# Mutating a minibinder against an NADPH-dependent FMN reductase-like domain-containing protein

Target sequence: MKIVAFGASNSSTSINKALASYAANQIDGAEVKVLDLNDYQVPMFSEDTEKEIGQAEGAKAFLADLEQADAIIVSFAEHNGSYTAAYKNLFDWSTRIERNVFQEKPVVYLATSPGPGGAQTVLAAATGSAPYFGAKVKASLSVPSFYDNFDLEAGTFRNAEIEQQLKQAVGEISATAVIA

Starting minibinder: QDEMVQAYQDELEERLQEYAERYQQYDPEDELGAALRRVFARNAAAEMNAYLQFAQDRGAEDAEEVYQEMFDAFEAAVGPEGGEQLRQFAAQQ

Computed backbone of the complex, before any changes:
């Protein structure tokens, strides 16, 4: 089973990338590819730029990497109650190529933040729009207060209850056959 | 013929032409191009299967025939390899 995982952020120290990577590696026997959004450079989206360049090369690469996955795990970072600019921009360019960005694949949507909010607002937005963009959401989980609950150095949870919730959410992918 | 089934069919046939055009923009010998071809064929297959389910649920007697014609039209536009991909993806869903 091929799992593609990424944090919806371009930060070099992304806590959401760390969480997505951890979640993917809880699936026994999975072949995991962790994406870095910095590898999918695209200009700021505008219709004028689209007329000039057509389909953005970074978005083509992003869609191709998602195509190879049997399932996808995303952890959303939240900026000002919404997606990060980096993710939203890449996503918008991707929809100009194919609206079903997630290609009818099973997904697990996560979100985390350093504060107690746990990025719940962006998680709800992503989950609510998922069917429109070809994402079959099997589970979602917000992880509040990331540094209190997850030890980056050890790469493990400090909170057993949240860890169990995460394993349960990710288990929904393992219980589902490859959709394609 | 049910008006809603016919409207769905007309819209889907237009989208399938768009999928075929996008499919043809990419070189199958390029790894990225081959992956994007699979993206377009997989999504076209999903939409065709949704049409078939919708039309059958509403009792359209020609639903299966229209569905098969859509495969033929896509293959005519993109060639036998693309037609086979579409059929494989449709069967896997």
């Amino acid at each position: 089973m091929k799992i593609v995982a990424f944090g919806a952020s371009n930060s070099s120290t992304s806590i959401n990338k760390a969480l997505a990577s951890y979640a993917a590696n809880q699936i026994d026997g999975a072949e995991v590819k962790v994406l870095d959004l910095n590898d999918y450079q695209v200009p700021m989206f505008s219709e004028d730029t689209e007329k000039e360049i057509g389909q953005a090369e970074g978005a083509k690469a992003f869609l191709a990497d998602l195509e190879q996955a049997d399932a996808i795990i995303v952890s959303f970072a939240e900026h000002n109650g919404s997606y990060t600019a980096a993710y939203k921009n890449l996503f918008d360019w991707s929809t100009r190529i194919e609206r079903n960005v997630f290609q009818e694949k099973p997904v697990v949507y996560l979100a985390t933040s350093p504060g107690p909010g746990g990025a719940q607002t962006v998680l709800a937005a992503a989950t609510g729009s998922a069917p429109y963009f070809g994402a079959k959401v099997k589970a979602s989980l917000s992880v509040p207060s990331f540094y209190d609950n997850f030890d980056l150095e050890a790469g493990t949870f400090r909170n057993a209850e949240i860890e169990q919730q995460l394993k349960q959410a990710v288990g929904e992918i393992s219980a589902t056959a490859v959709i394609a | 013929q049910d008006e809603m089934v016919q409207a769905y069919q007309d819209e889907l046939e237009e989208r399938l032409q768009e999928y075929a055009e996008r499919y043809q923009q990419y070189d199958p010998e390029d790894e990225l191009g081959a992956a994007l071809r699979r993206v377009f064929a997989r999504n076209a297959a999903a939409e065709m299967n949704a049409y078939l389910q919708f039309a059958q649920d509403r009792g359209a007697e020609d639903a299966e025939e229209v569905y098969q014609e859509m495969f033929d039209a896509f293959e005519a536009a993109v060639g036998p390899e693309g037609g086979e991909q579409l059929r494989q993806f449709a069967a896997q869903q």

All structures and binding outcomes here are computational predictions, and none has been measured.

## Variant 1: Leu32 to Ala

This binder mutation is predicted to be harmless. Leu32, in the second helix, rests against target Lys60, while the shorter alanine only grazes target Ala64. Binder Ala35 and Leu36 pick up contacts with target Glu67 and Leu63, which may compensate. The starting design remains the parent, the best design so far.

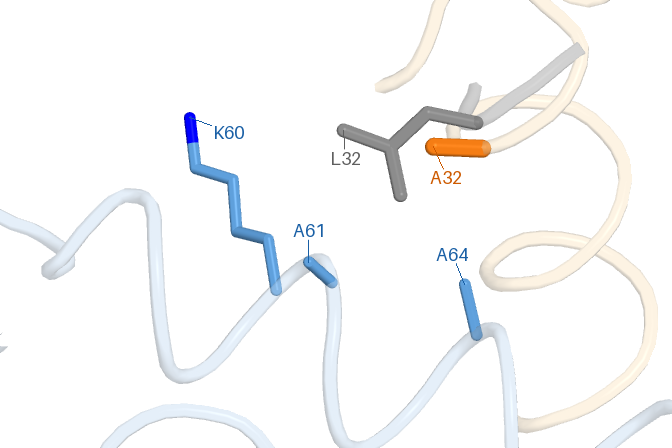
Leu32 to Ala near target Lys60, Ala61 and Ala64, with the old side chain gray, the new one orange and target residues blue. In every panel, a dashed line is a polar contact in that particular model; a bond that most other predictions lack is treated as absent in the text.

## Variant 2: Tyr19 to His, Arg22 to Leu, Leu36 to Gly, Gln92 to Leu

The predicted effect is strongly negative, and no reliable complex emerges. In the parent, Arg22 hydrogen-bonds to the backbone of target Ile97, which a leucine side chain cannot do. Glycine removes the side chain that Leu36 lays against target Lys60. Binder Tyr19 and Gln92 contribute little contact, so the other two mutations are likelier causes. The parent stays.

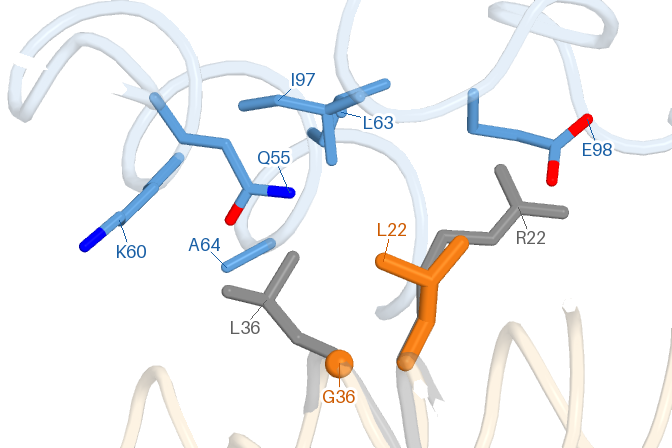
Arg22 to Leu and Leu36 to Gly, overlaid on the parent's pose near target Lys60 and Ile97.

## Variant 3: Asn43 to Ala

This mutation brings a large predicted gain. Asn43, in the binder's second helix, hydrogen-bonds to Glu98 in a target loop, and alanine keeps only the packing. Binder Ala46 and Gln93 now reach target Glu104, although Val39 loses target Gln103. A smaller side chain may let the helix settle better against the loop, which would outweigh the hydrogen bond. This variant becomes the parent.

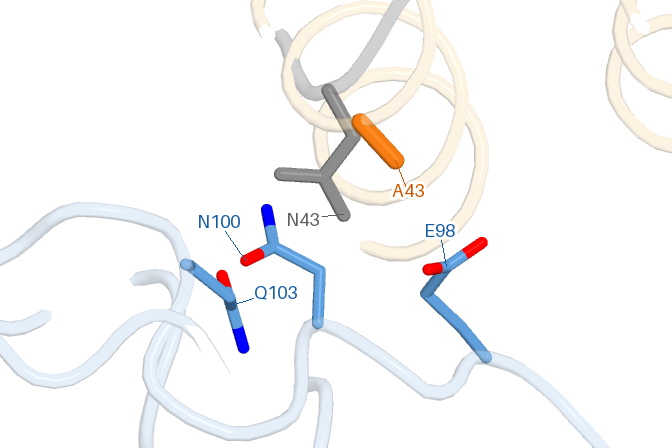
Asn43 to Ala beside target Glu98, Asn100 and Gln103.

## Variant 4: Ala35 to Leu, Leu36 to Met, Val39 to Ala, Glu47 to Asp

Together these mutations are predicted to impair binding severely. The binder shifts position: Met36 leaves target Lys60 for Leu63, Glu67 and Gln103, and Ala39 lacks valine's contacts with target Glu67 and Glu98. Binder Leu35 adds target Glu67, and Asp47 pairs with target Lys136, but Tyr26 loses its hydrogen bond to target Gln55. Redistributing bulk along the helix probably spoils the fit, and the parent is kept.

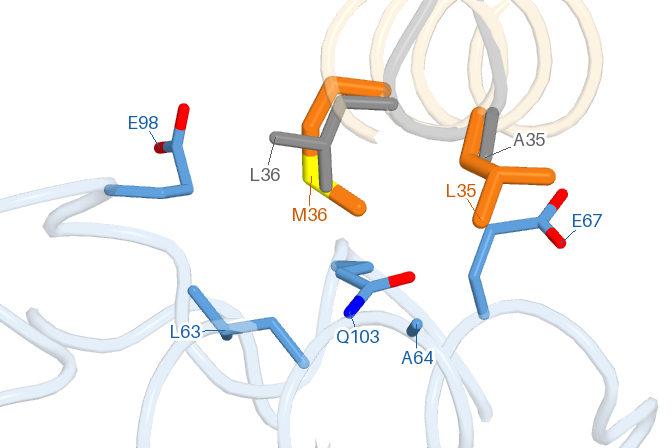
Leu36 to Met and Ala35 to Leu near target Leu63, Ala64 and Glu67, with the old binder laid onto the new pose.

## Variant 5: Ala35 to Pro, Leu36 to Gln, Arg38 to Glu, Ala43 to Gln

A large predicted loss follows, with no dependable binding pose. Glutamate at binder position 38 replaces a salt bridge to target Glu67 with likely repulsion. Proline may distort the helix where it meets target Ala64, and the glutamines put polar groups at two packing positions. Any of these could be responsible, and none is carried forward.

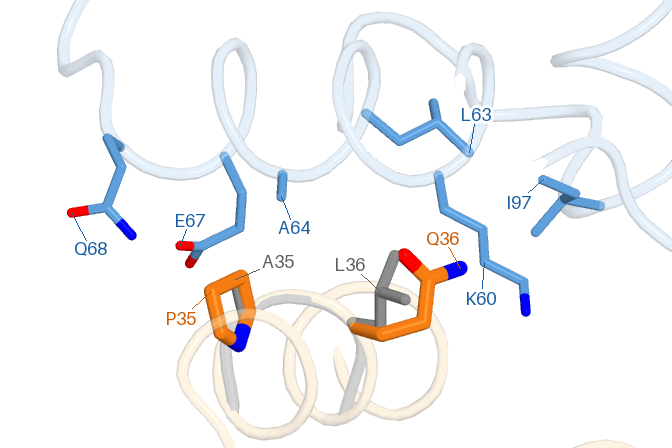
Leu36 to Gln and Ala35 to Pro, overlaid on the parent's pose near target Lys60, Ala64 and Glu67.

## Variant 6: Arg22 to Asn, Tyr26 to Gln, Val39 to Thr, Arg42 to Ile

This set is predicted to be very harmful, leaving the binder without a convincing placement. The parent's Arg22 and Arg42 form salt bridges with target Glu98 and Glu67, which neutral replacements cannot maintain. The binder also gives up the Tyr26 ring against target Lys60 and makes position 39 more polar. Lost charge pairing is a plausible cause, though not an isolated one. The parent stands.

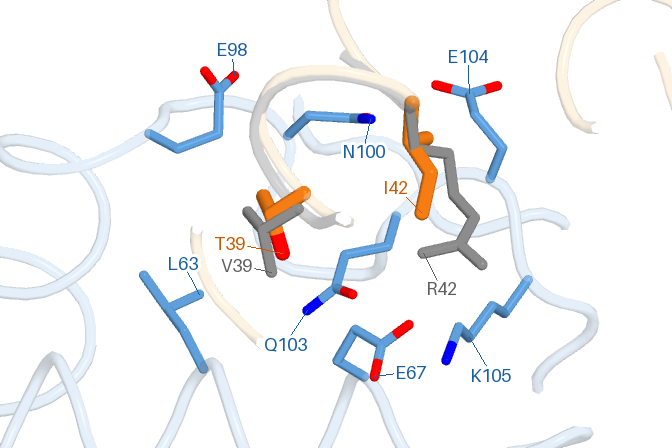
Val39 to Thr and Arg42 to Ile, overlaid on the parent's pose near target Glu67, Glu98 and Gln103.

## Variant 7: Ala43 to Gly, Glu47 to Arg

The pair is predicted to improve binding. Binder Gly43 only brushes target Glu98 and Asn100, and Arg47 sits near target Arg99, normally an unfavorable pairing. The new favorable contacts lie elsewhere: binder Arg22 hydrogen-bonds to the backbone of target Arg96, Gln25 hydrogen-bonds to target Gln55, and Val39 regains target Gln103. Glycine may allow a closer fit, but the two mutations cannot be separated here. Both enter the new parent.

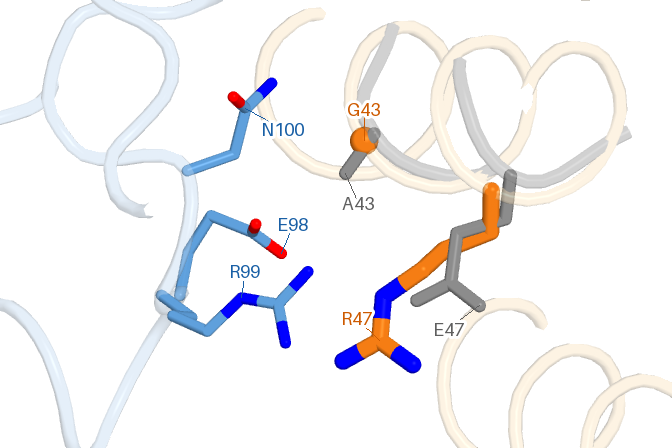
Ala43 to Gly and Glu47 to Arg beside target Glu98, Arg99 and Asn100.

## Variant 8: Tyr19 to Arg

Predicted binding is essentially unchanged. Tyr19, in the binder's first helix, packs against target Glu98 and hydrogen-bonds to it. Arginine makes a salt bridge instead, while binder Val39 loses target Gln103. Either side chain appears to suit this glutamate, and the parent keeps tyrosine.

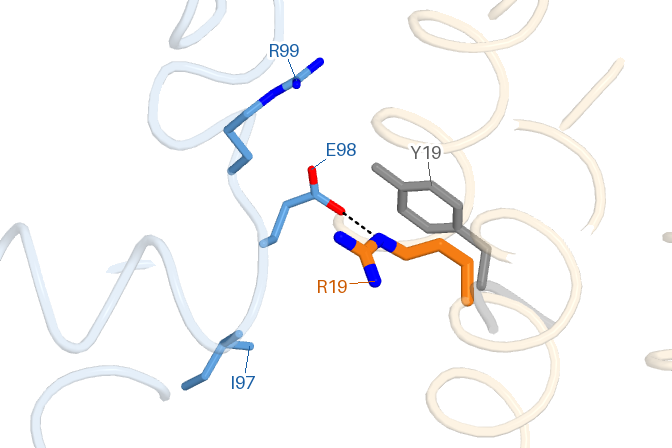
Tyr19 to Arg beside target Ile97, Glu98 and Arg99.

## Variant 9: Leu32 to Arg

Here the predicted effect is negative. Binder Leu32 only skims the target helix, whereas arginine packs against Ala61 and Ala64 there and forms a salt bridge with Asp65. Farther away, binder Val39 loses target Gln103 and Gln93 loses target Glu104. The local additions may come at the expense of the fit elsewhere, so the parent is retained.

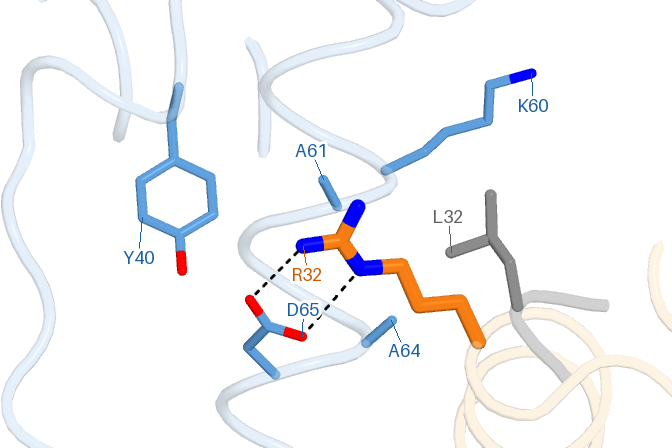
Leu32 to Arg near target Ala61, Ala64 and Asp65.

## Variant 10: Gln1 to Ser, Tyr19 to Arg

The predicted effect is neutral. Neither residue at the binder's N-terminus makes a lasting contact with the target. Binder Arg19 again forms a salt bridge with target Glu98, and Val39 again loses target Gln103. The parent does not change.

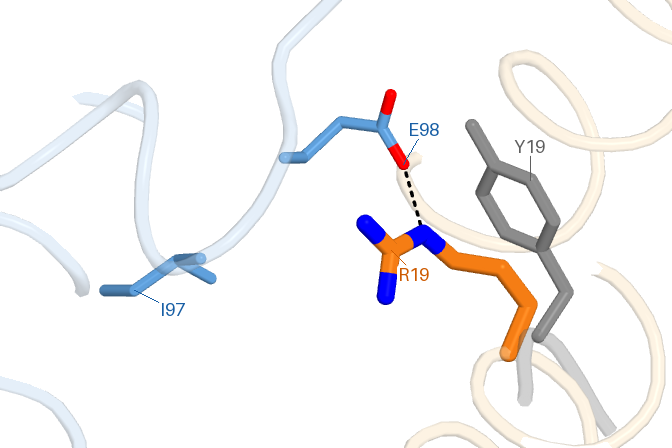
Tyr19 to Arg near target Ile97 and Glu98.

## Variant 11: Leu36 to Glu, Gly43 to Tyr

These mutations are predicted to impair binding greatly, and no trustworthy pose is found. Tyrosine probably needs more room than binder Gly43 has beside target Glu98 and Asn100. Glutamate might attract target Lys60, but it gives up the nonpolar surface of binder Leu36. The parent keeps both residues.

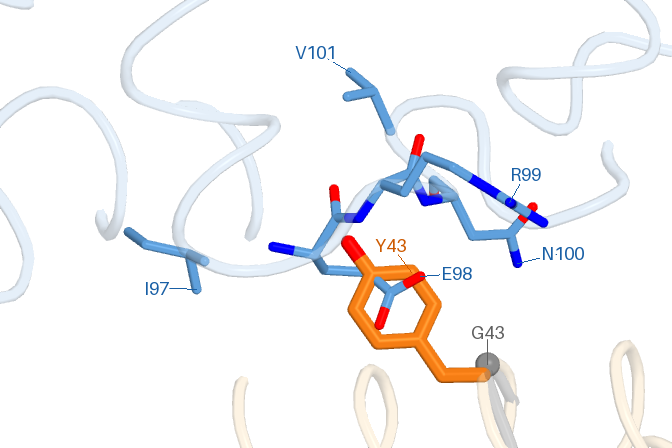
Gly43 to Tyr, overlaid on the parent's pose near target Glu98, Arg99 and Asn100.

## Variant 12: Leu36 to Phe, Val39 to Pro

The result is a large predicted loss, with the binder's placement unresolved. Binder Val39 sits among target Glu67, Glu98 and Gln103, and proline, lacking a backbone NH, could kink the helix at this central spot. Phenylalanine may also be too broad for leucine's place against target Lys60. Neither mutation is kept.

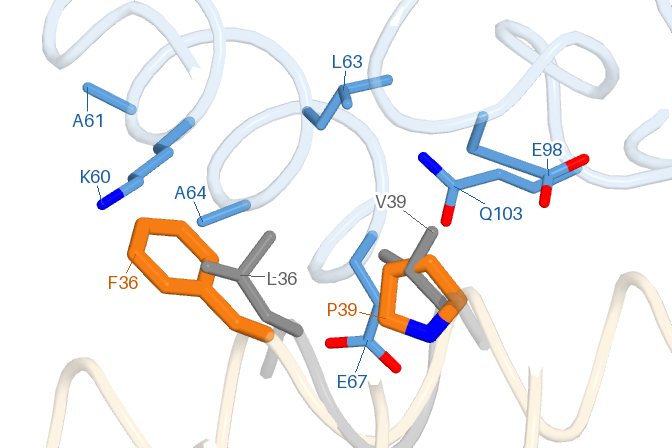
Val39 to Pro and Leu36 to Phe, overlaid on the parent's pose near target Lys60, Glu67 and Glu98.

## Variant 13: Tyr19 to Arg, Leu32 to Arg, Phe40 to Ile, Ala41 to Val

This combination is predicted to be helpful. Binder Arg19 pairs with target Glu98, and Arg32 rests on target Ala61 without the Asp65 salt bridge. Ile40 touches target Ile97 more lightly than phenylalanine does, and Val41 makes no lasting target contact. Binder Tyr26 moves its packing from target Lys60 to Gln55.

Alone, Arg19 is predicted to be neutral and Arg32 harmful, so the gain may come from positions 40 and 41 or from the combination. The contacts do not settle which. All four mutations pass into the new parent.

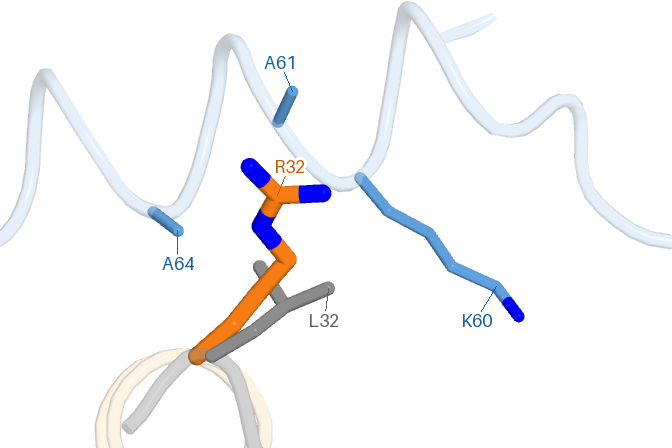
Leu32 to Arg near target Lys60, Ala61 and Ala64.

## Variant 14: Arg42 to Tyr

This single mutation has a strongly negative predicted effect. Binder Arg42 forms a salt bridge with target Glu67 and packs against target Gln103. Tyrosine offers only a hydrogen bond to Glu67, and binder Gln93 loses target Glu104. Arginine's charge and reach appear to be worth more than any relief from repulsion with nearby target Lys105. The parent keeps Arg42.

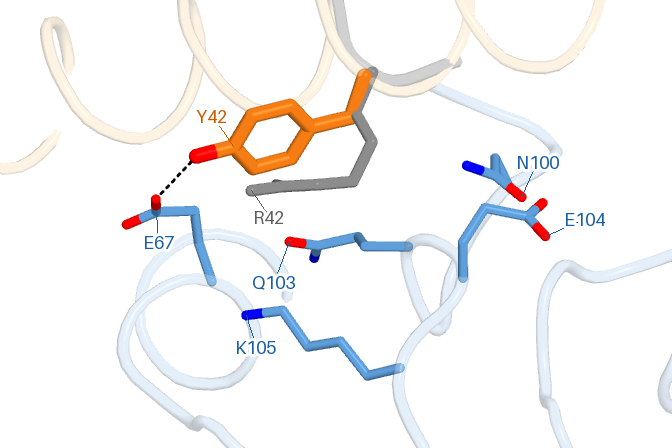
Arg42 to Tyr among target Glu67, Gln103 and Lys105.

## Variant 15: Val39 to Thr, Gly43 to His, Arg47 to Tyr, Gln93 to Arg

A large loss is predicted, and the complex has no credible arrangement. Histidine puts a ring where binder Gly43 approaches the target loop, and threonine adds a hydroxyl to the packing site of Val39. The other mutations alter the binder residues touching target Arg99 and Glu104. Crowding at position 43 would fit the earlier variants but is not isolated. The parent stays.

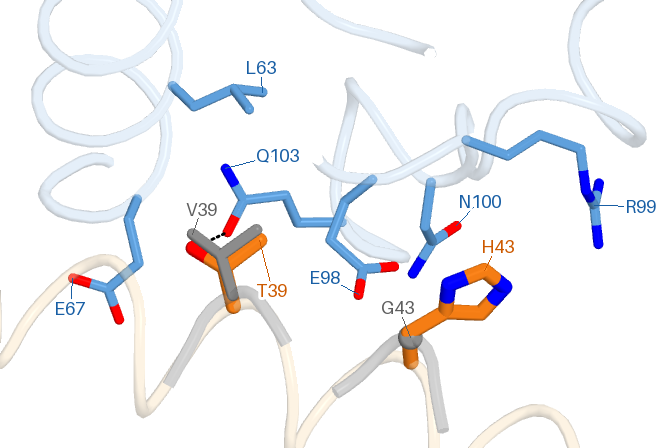
Val39 to Thr and Gly43 to His near target Glu67, Glu98 and Asn100.

## Variant 16: Ala35 to Pro, Arg38 to Gln

The pair is predicted to be very harmful and yields no reliable pose. Binder Ala35 lies against target Ala64 and Glu67, where proline could disturb the helix. Glutamine cannot reproduce the salt bridge from binder Arg38 to that glutamate. Either change could explain the result, and both are dropped.

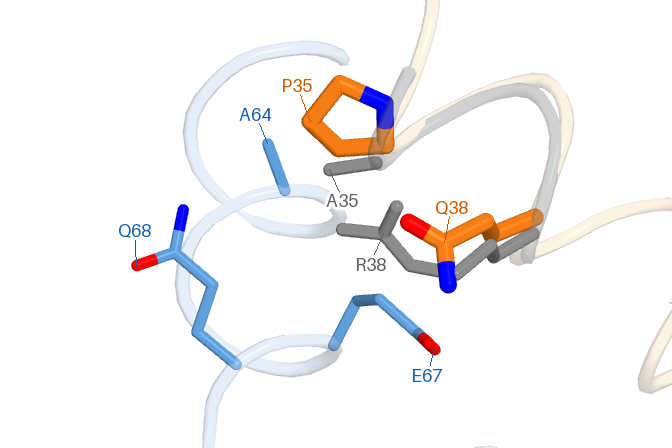
Ala35 to Pro and Arg38 to Gln near target Ala64, Glu67 and Gln68.

## Variant 17: Gln25 to Ser, Leu36 to Trp, Gly43 to Arg, Ala46 to Ser

Predicted binding is greatly impaired. Binder Trp36 hydrogen-bonds to the backbone of target Lys60 and packs against Leu63 and Ile97, but the pose shifts and Arg43 lands near the like-charged target Arg99. The serines lose the contacts with target Gln55 and Glu104, and binder Arg19, Arg22 and Tyr26 lose their bonds to target Glu98, Ile97 and Gln55. The bulkier side chains probably displace the binder. The parent is kept.

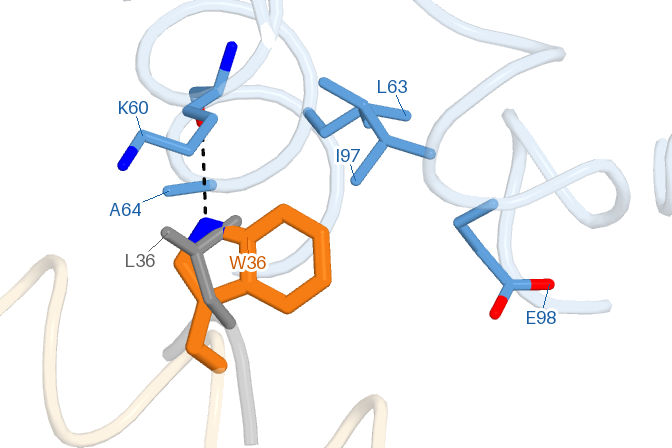
Leu36 to Trp near target Lys60, Leu63 and Ile97.

## Variant 18: Arg47 to Glu

This reversal is predicted to be harmless. Binder Arg47 packs against target Arg99 despite their shared charge, while glutamate hardly touches it. Charge here seems to matter little, which indirectly points to Gly43 as the source of the predicted gain in variant 7. The parent keeps Arg47.

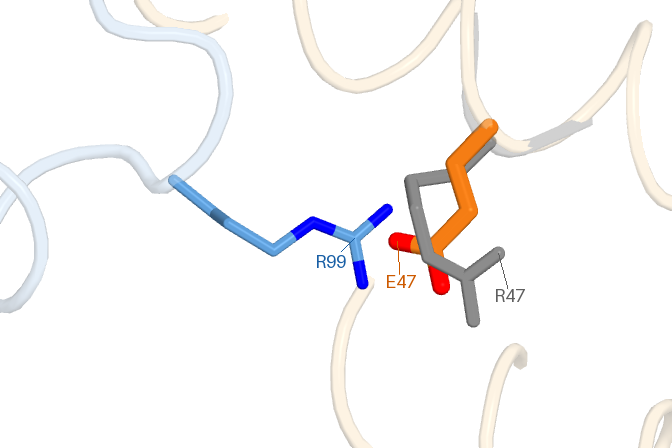
Arg47 to Glu beside target Arg99.

## The final design

Variant 13 is the best overall, with a confidently modelled interface and a large predicted gain over the start. It carries Tyr19 to Arg, Leu32 to Arg, Phe40 to Ile, Ala41 to Val, Asn43 to Gly and Glu47 to Arg.

Final sequence: QDEMVQAYQDELEERLQERAERYQQYDPEDERGAALRRVIVRGAAARMNAYLQFAQDRGAEDAEEVYQEMFDAFEAAVGPEGGEQLRQFAAQQ

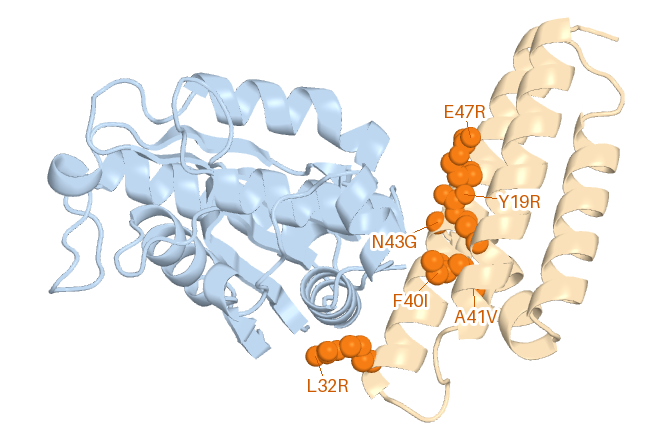
The final complex, with the target pale blue, the binder pale orange and side chains that differ from the start as orange spheres.

## What this target wants from a binder

The predictions favor an intact second helix that presents Arg38 and Arg42 to target Glu67, with the clearest evidence for Arg42. They also favor nonpolar side chains of modest size at binder positions 35, 36 and 39, namely alanine, leucine and valine, although these were only mutated in combinations. Position 43 does best with alanine or glycine beside the target's Glu98 loop.

Around this core, the favored designs offer tyrosine or arginine at position 19 to target Glu98, Arg22 to the backbone of target Ile97, and Gln25 and Tyr26 to target Gln55. Binder position 47 tolerates either charge, and the effect of position 32 depends on the other mutations present.

The predictions argue against prolines in the contact helix, bulky residues at positions 36 and 43, and removing the arginines that face target Glu67. They favor preserving the fit of the whole interface over adding a local hydrogen bond or salt bridge.